Nanobody designs against the ribosomal silencing factor RsfS

Target, RsfS from Pelosinus: MSDTTKTLEEMIVAAAEDKKATDVVVLNVDGVSSVADFYVVCSAKSTIQVQAIADNIEDELKKQGIDLLHKEGHRQGRWILLDFGSGIAHIFVEEEREYYNLERLWGKARAMDSEEQLSENK

Starting nanobody, numbered sequentially rather than by an antibody scheme: QVQLVESGGGLVQAGGSLRLSCAASGSLSDFNVVGWYRQAPGKQRELVAAIIGEIDTIYADSVKGRFTLSRDNAKNTVYLQMNSLKPEDTAVYYCNVGSRRSYWGQGTQVTVSS

Here is the predicted structure of the unmutated complex.
Amino acid sequence: MSDTTKTLEEMIVAAAEDKKATDVVVLNVDGVSSVADFYVVCSAKSTIQVQAIADNIEDELKKQGIDLLHKEGHRQGRWILLDFGSGIAHIFVEEEREYYNLERLWGKARAMDSEEQLSENK
Amino acid sequence: QVQLVESGGGLVQAGGSLRLSCAASGSLSDFNVVGWYRQAPGKQRELVAAIIGEIDTIYADSVKGRFTLSRDNAKNTVYLQMNSLKPEDTAVYYCNVGSRRSYWGQGTQVTVSS
């Protein structure tokens, strides 16, 4: 089956969901990030599952010829960051996601009225 | 507990530059989000810039291209290089680092004269 030409974002989301990542969100960070166009942010309940999600994302993208540029936090498994250049995946244990709240930080960085962005998520 | 000490603020003419520093009492490598916020008189506190992990930095639209955020984990210090300063950059600048808790410095005043 041909494929549709999946975007980098779609591949990351699919690989995360394949390993049962929850609360998968894509943030458009173009214009505010120094390196990336988007973040994929997702969660899991345990550090072992966080590591499994990150490994699957890396492995599935490597099958498509997309190599990881940088990886952080895999050993601890509480927040793993996978850098693919224009896209960065963030995989959190649920508690860490609540503390860092990248979605709120991203909303504060934009020039738009922050209330509109934040109220949509409440 | 983590203490953050900001320095480098002061009075500068428009178009000038300042470099803010934030020295942390603990290892910065323990914090995945580090950055700066600012608050001008009569305004709400706003994000200036934040480093996410070790690889990405996000900037408020109002400072992008003029400010550069960096950190030196060996010195446990976060830097904000501010170039092409404008009077609207006048504010108290606060260092912020985050882990399971967010820690803030006491702030350093930046005043940009016309």

All structures and effects on binding described here are computed, not measured.

1. What follows from three edits to the starting nanobody, isoleucine 52 to aspartate and tyrosine 59 to aspartate in CDR2, and serine 99 to lysine in CDR3? Result: The design is expected to be a far weaker binder, so the start remains the current lead. In the lead, Ile52 rests against the target's Trp79 and Leu102, Tyr59 forms a backbone hydrogen bond with target Val32, and Ser99 grazes target Tyr99 and Tyr100. The variant has no reliable placement. Burying a charge at 52 may be costly, but no edit is isolated.

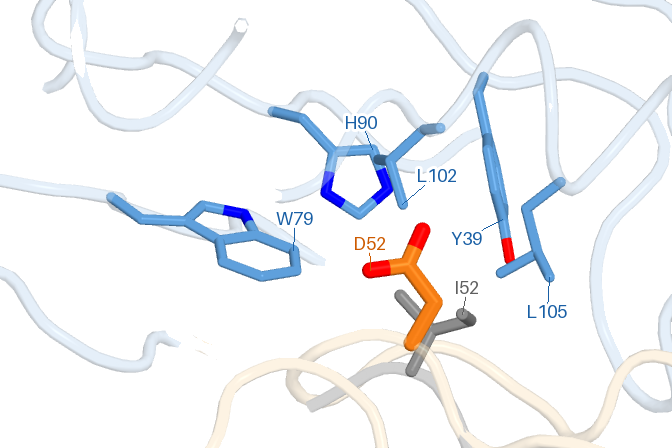
Isoleucine 52 to aspartate, overlaid on the earlier pose near target Trp79 and Leu102, with the old side chain gray, the new one orange and target residues blue. Only one of the repeated predictions is pictured each time, with dashes for its possible hydrogen bonds; the description keeps to bonds found in a majority of the models.

2. How does aspartate 56 to serine, in CDR2, fare? Result: The calculation strongly disfavors it. Asp56 hydrogen-bonds to the target's Ser33, Ser34 and Tyr39 and to the backbone of Ser34 and Val35, while touching Val35, Tyr39 and Ile88. Short, neutral serine probably cannot span this network, and no dependable pose emerges.

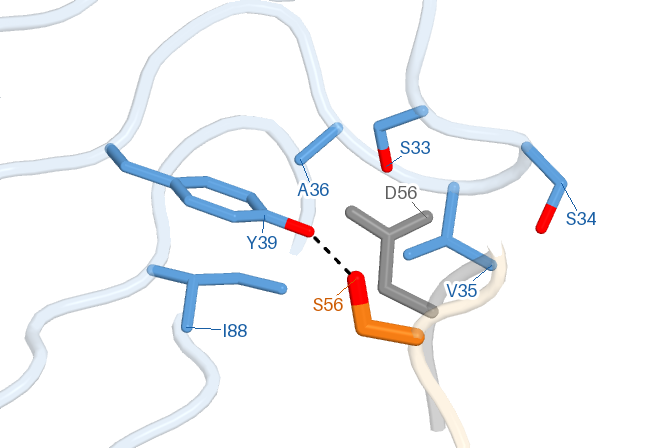
Aspartate 56 to serine, with target Ser33, Ser34, Val35 and Tyr39.

3. What about isoleucine 58 to serine, also in CDR2? Result: This edit is predicted to impair binding severely. Ile58 lies against the target's Val32 and Ser33. With serine the docking becomes uncertain, plausibly because a small polar group leaves that surface uncovered.

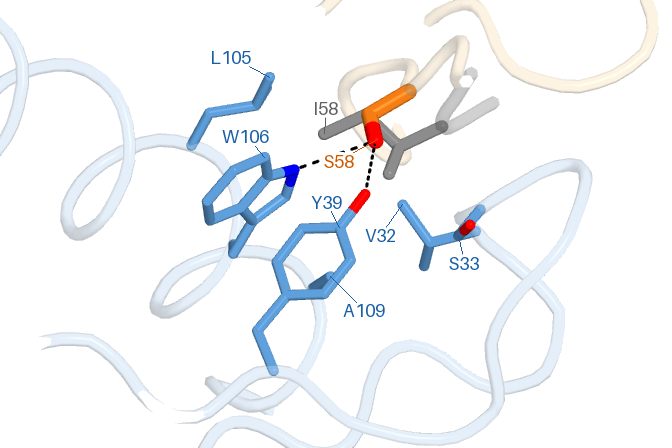
Isoleucine 58 to serine, with target Val32, Ser33 and Leu105.

4. What is the effect of isoleucine 55 to tryptophan, in CDR2? Result: The design scores below the current lead. Ile55 nestles among His70, Leu81, Asp83 and Ile88 on the target's strands. Tryptophan is also hydrophobic but may be too bulky here, and the model cannot place the variant reliably.

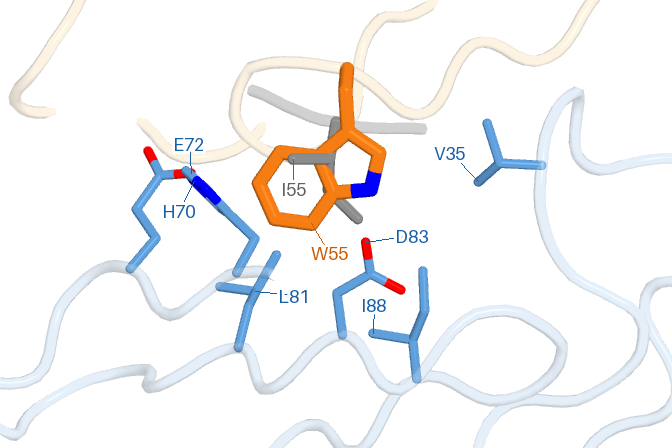
Isoleucine 55 to tryptophan, with target His70, Leu81, Asp83 and Ile88.

5. And isoleucine 55 to serine? Result: A much weaker binder is expected. No trustworthy pose is found. Serine lacks the branched hydrocarbon that meets the target's Leu81 and Ile88, so avoiding bulk is apparently not enough.

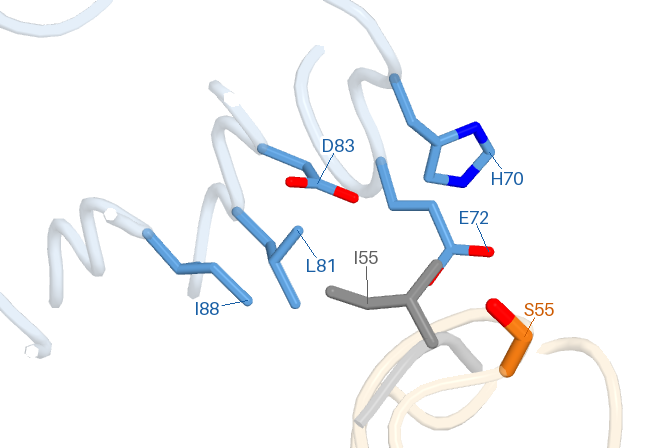
Isoleucine 55 to serine, with target His70, Leu81 and Ile88.

6. Where does isoleucine 55 to threonine fall? Result: It is disfavored by the calculation, though less heavily than serine. The pose is again uncertain. Threonine keeps isoleucine's branching but is shorter and polar; together, these substitutions suggest that the site suits a medium-sized nonpolar side chain.

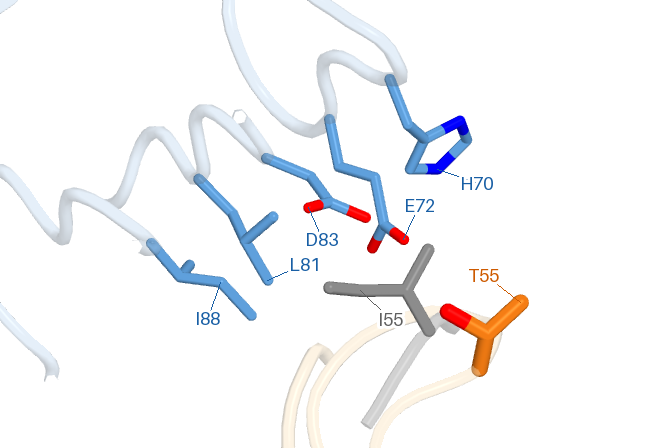
Isoleucine 55 to threonine, with target His70, Leu81 and Ile88.

7. What does aspartate 56 to asparagine do? Result: Predicted binding falls sharply. The variant has no convincing pose, although asparagine is nearly the same shape. It trades an accepting oxygen for a donating amide group and loses the charge, which suggests that the target's hydroxyls and backbone around Ser34 prefer a carboxylate.

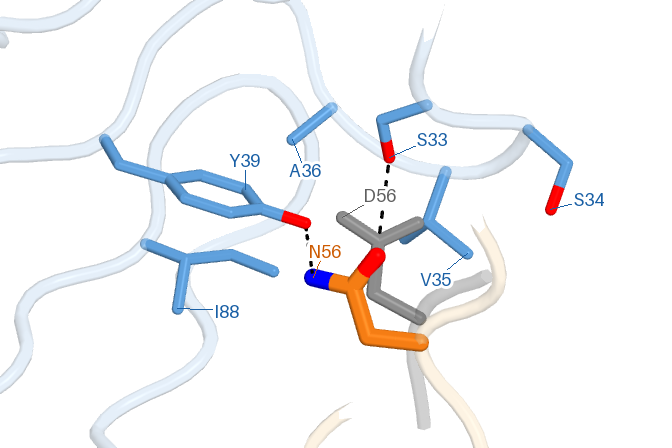
Aspartate 56 to asparagine, with target Ser33, Ser34, Val35 and Tyr39.

8. How does aspartate 56 to tryptophan compare? Result: This design scores far below the current lead. The model finds no settled arrangement. Like serine and asparagine, tryptophan lacks the carboxylate, and its rings may also crowd the space between the target's Ser33 and Tyr39.

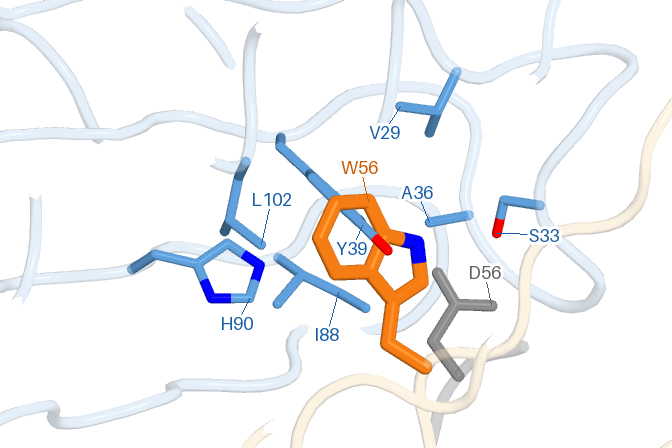
Aspartate 56 to tryptophan, overlaid on the earlier pose, with target Ser33, Tyr39 and Ile88.

9. What comes of isoleucine 58 to leucine? Result: The design is expected to be a stronger binder and becomes the current lead. Leu58 keeps the contacts with the target's Val32 and Ser33 and also reaches Leu105 on a helix. Branching farther from the backbone seems to extend the hydrophobic coverage that serine would remove.

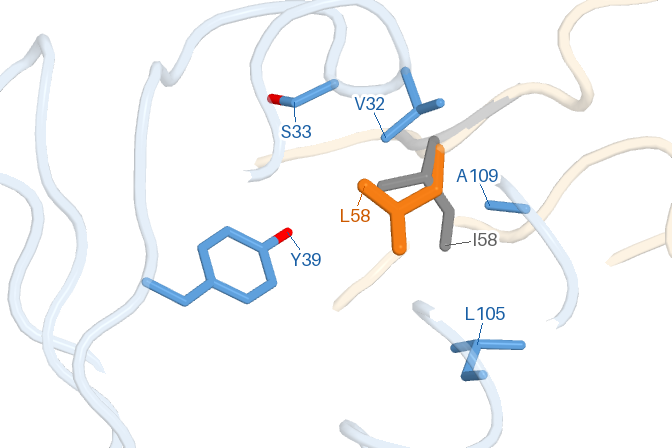
Isoleucine 58 to leucine, with target Val32, Ser33 and Leu105.

10. What happens with aspartate 56 to tryptophan and threonine 57 to arginine in CDR2, plus arginine 100 to tyrosine in CDR3? Result: The combination is strongly disfavored by the calculation. In the lead, Thr57 hydrogen-bonds through its backbone to target Ser34, and Arg100 touches target Tyr99 near the like-charged Arg78. The variant cannot be placed with confidence. Losing Asp56 could be explanation enough, so the other edits cannot be judged.

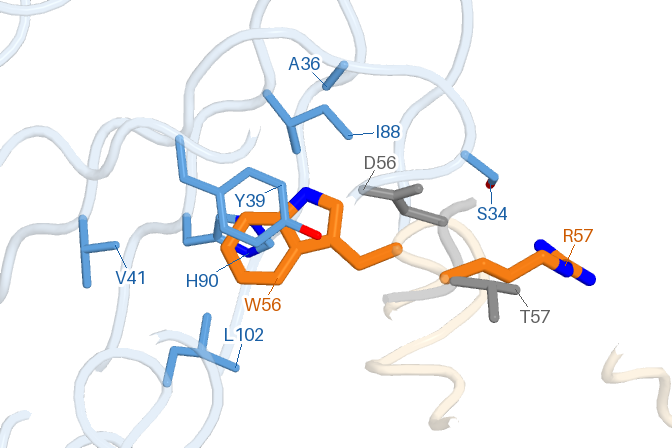
Aspartate 56 to tryptophan and threonine 57 to arginine, overlaid on the earlier pose, with target Ser34, Tyr39 and Ile88.

11. How is serine 99 to isoleucine, in CDR3, assessed? Result: It is predicted to impair binding. Where serine only brushes the target's Tyr99 and Tyr100, isoleucine presses against Tyr100, Asn101 and Leu105. However, the pose shifts: the binder's Leu47 loses target Ala109, and its Leu58 loses target Leu105. The added bulk appears to gain local contact at the expense of the wider fit.

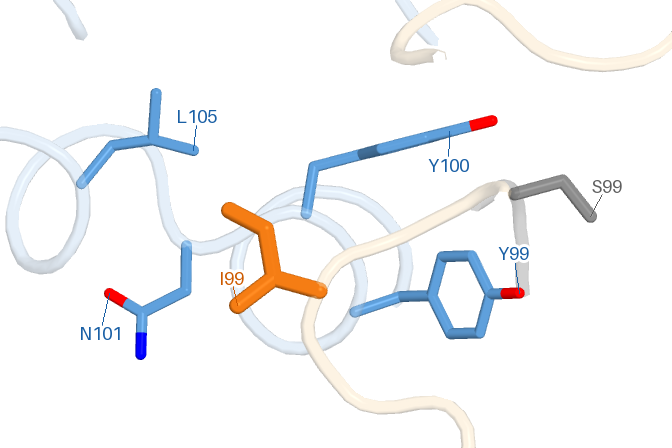
Serine 99 to isoleucine, the old binder overlaid on the new pose, with target Tyr100, Asn101 and Leu105.

12. What does aspartate 30 to asparagine, in CDR1, bring? Result: The design scores below the current lead. Neither residue touches the target consistently, so the contacts do not explain the difference.

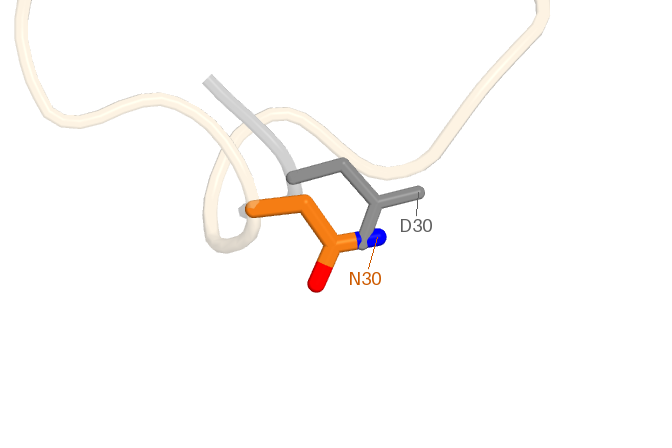
Aspartate 30 to asparagine, with no target residue near enough to draw.

13. What is the outcome of aspartate 56 to asparagine, tyrosine 59 to phenylalanine and arginine 100 to lysine together? Result: Binding is predicted to be much weaker. The edits look conservative, yet no reliable pose remains to show whether the links to the target's Ser34, Val32 and Tyr99 survive. Asn56 is heavily disfavored on its own, making it the likeliest cause.

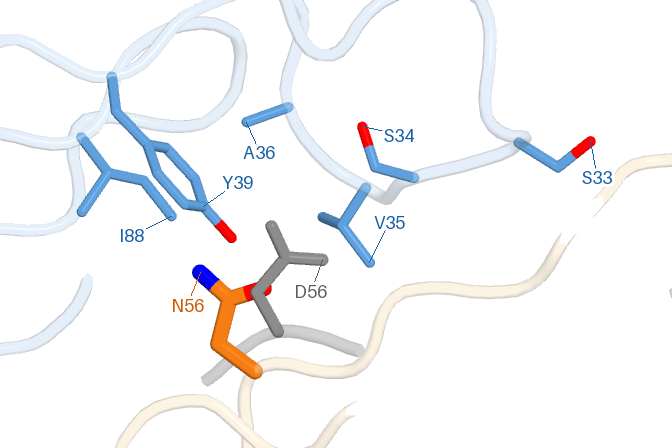
Aspartate 56 to asparagine, with target Ser33, Ser34 and Tyr39.

14. How does glycine 98 to glutamine, in CDR3, turn out? Result: The calculation favors it, and the design becomes the current lead. Glycine hardly reaches the target's Tyr100, whereas glutamine lies against it and hydrogen-bonds to the backbone of target Tyr99. The binder's Arg100 also gains a salt bridge with target Glu95. A long polar side chain seems to bridge a gap here and may steady the loop.

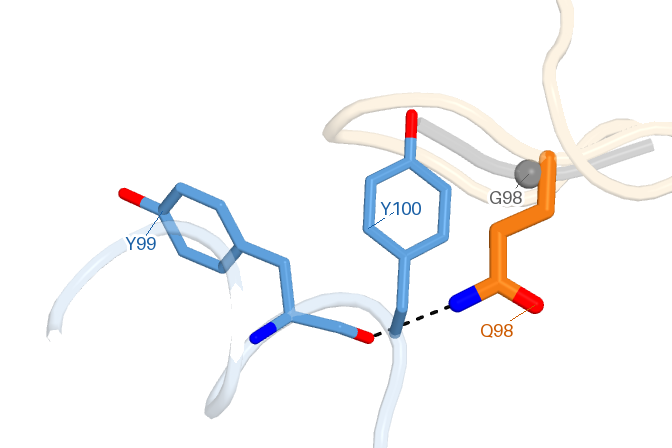
Glycine 98 to glutamine, with target Tyr99 and Tyr100.

15. What about glutamate 54 to leucine, isoleucine 55 to proline and tyrosine 59 to leucine, all in CDR2? Result: The design is expected to be a far weaker binder. Leu54 touches target His70, giving up Glu54's contact and backbone hydrogen bond with target Glu72. Of Ile55's partners, Pro55 retains only Asp83, while Leu59 keeps the backbone bond to target Val32. Elsewhere, the binder's Phe31, Ile52 and Thr57 gain contacts with target Glu72, Leu105 and Ser34 respectively, and its Lys64 leaves target Val32. Lost hydrophobic contact at 55 may contribute, but the edits cannot be separated.

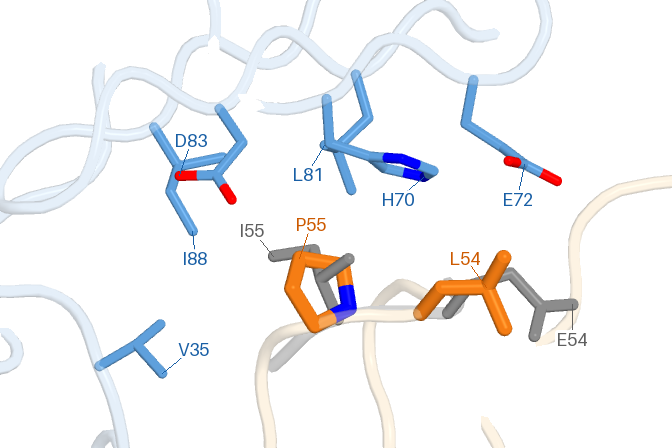
Isoleucine 55 to proline and glutamate 54 to leucine, with target His70, Glu72, Leu81 and Asp83.

16. What follows from serine 99 to glycine? Result: This edit is predicted to improve binding and is carried into the current lead. Both residues merely skim the target's Tyr99 and Tyr100, so no new contact accounts for the gain. Taken with the isoleucine design, it suggests that CDR3 benefits from little bulk or more backbone freedom here.

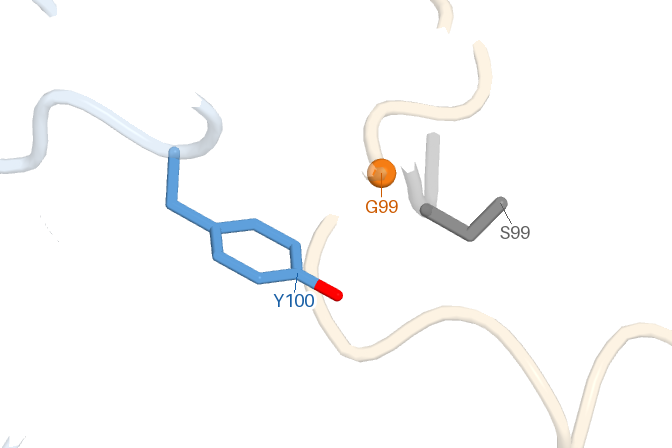
Serine 99 to glycine, with target Tyr100.

17. How do isoleucine 55 to serine, aspartate 56 to serine and glutamine 98 to glycine fare together? Result: The design scores far below the current lead. It has no dependable pose. The edits remove side chains that meet the target's Leu81, Ser34 and Tyr99 respectively, and each runs against an earlier single-edit comparison.

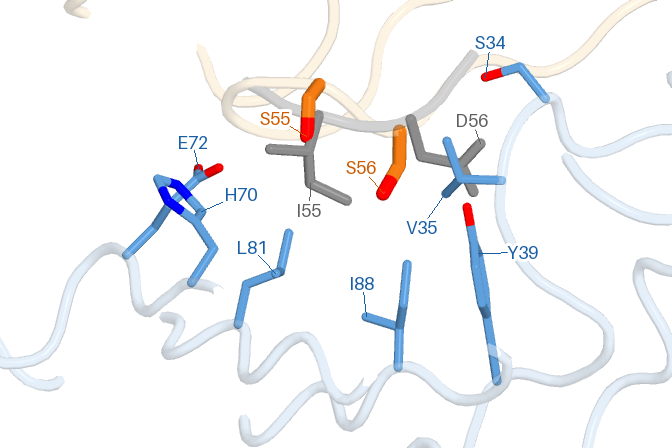
Aspartate 56 to serine and isoleucine 55 to serine, overlaid on the earlier pose, with target Ser34, Tyr39, Leu81 and Ile88.

18. What is the effect of leucine 28 to valine and aspartate 30 to asparagine in CDR1, with glycine 53 to arginine in CDR2? Result: A stronger binder is expected, and all three edits enter the current lead. Positions 28 and 30 make no lasting target contact before or after. Gly53 scarcely meets the target's Glu72 and Leu81, but Arg53 lies along Glu72, Trp79 and Leu81, forming a salt bridge with Glu72 and a hydrogen bond to Trp79's backbone. The binder's Asn32 gains a hydrogen bond to target Tyr100, while its Ile55 loses target Ile88. Arginine's long stem and positive tip plausibly explain the gain, especially as Asn30 alone was disfavored, but no design isolates it.

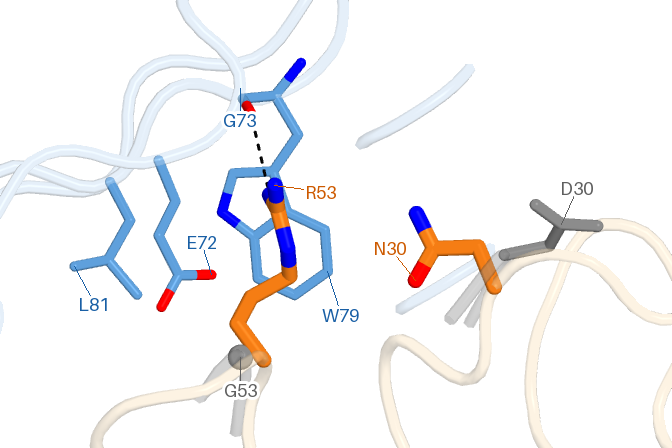
Glycine 53 to arginine and aspartate 30 to asparagine, with target Glu72, Trp79 and Leu81.

19. What comes of asparagine 32 to aspartate in CDR1, with threonine 57 to tyrosine and tyrosine 59 to tryptophan in CDR2? Result: The calculation strongly disfavors the set, leaving the current lead unchanged. Asp32 preserves the contacts with target Trp79 and Tyr100. Tyr57 and Trp59 keep their backbone bonds to target Ser34 and Val32, and Tyr57 adds contact with Ser34. However, the binder's Lys64 loses its hydrogen bond to target Ser33's backbone, and its Arg100 loses the salt bridge with target Glu95. These losses may contribute, but do not clearly explain so large a drop.

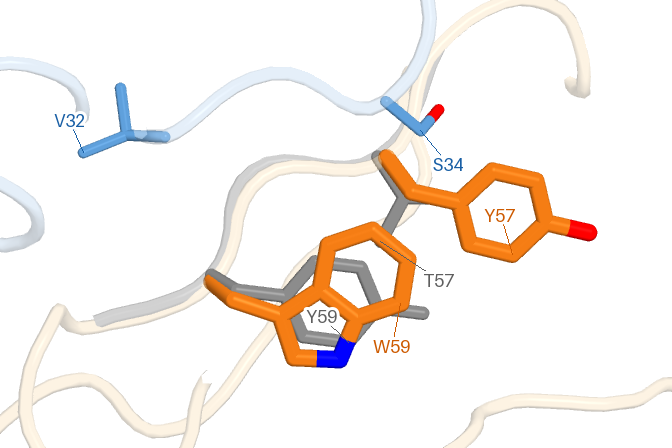
Threonine 57 to tyrosine and tyrosine 59 to tryptophan, with target Val32 and Ser34.

The best overall is design 18, which has a confidently modelled interface and is expected to be a far stronger binder than the start. It carries Val28, Asn30, Arg53, Leu58, Gln98 and Gly99.

Final sequence: QVQLVESGGGLVQAGGSLRLSCAASGSVSNFNVVGWYRQAPGKQRELVAAIIREIDTLYADSVKGRFTLSRDNAKNTVYLQMNSLKPEDTAVYYCNVQGRRSYWGQGTQVTVSS

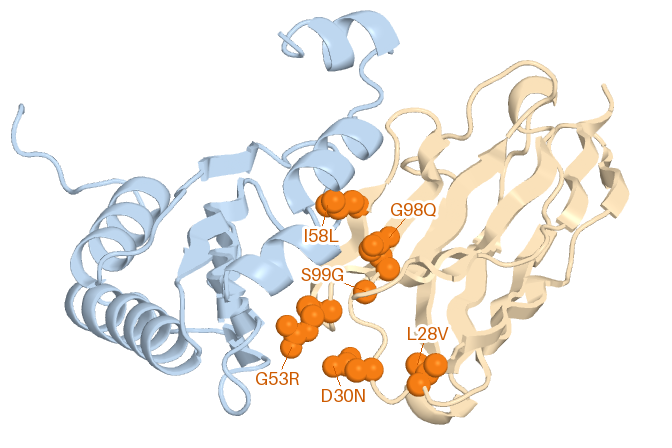
The final complex, with the target pale blue, the binder pale orange and side chains that differ from the start as orange spheres.

For this target, the predictions favor an interface centered on CDR2. They prefer aspartate at binder position 56 for the hydrogen-bond donors of target Ser33 to Val35 and Tyr39, isoleucine at 55 beside target Leu81, and leucine at 58 between target Val32 and Leu105. The backbone at 57 and 59 pairs with the target's Ser34 and Val32. Arginine at 53 appears to suit target Glu72 and Trp79, although that evidence comes from a combined edit.

In CDR3, the predictions favor glutamine at 98, reaching the backbone of target Tyr99, and glycine at 99, with the binder's Arg100 left to pair with target Glu95. The binder's Asn32, Val33 and Ile52 cover target Trp79, and framework Leu47 and Ala50 meet target Leu105, though none is tested alone.

The calculations argue against losing the carboxylate at 56, even to asparagine, against polar or oversized residues at 55, against a small polar residue at 58, and against bulk at 99. They favor added contacts that leave the rest of the fit largely intact.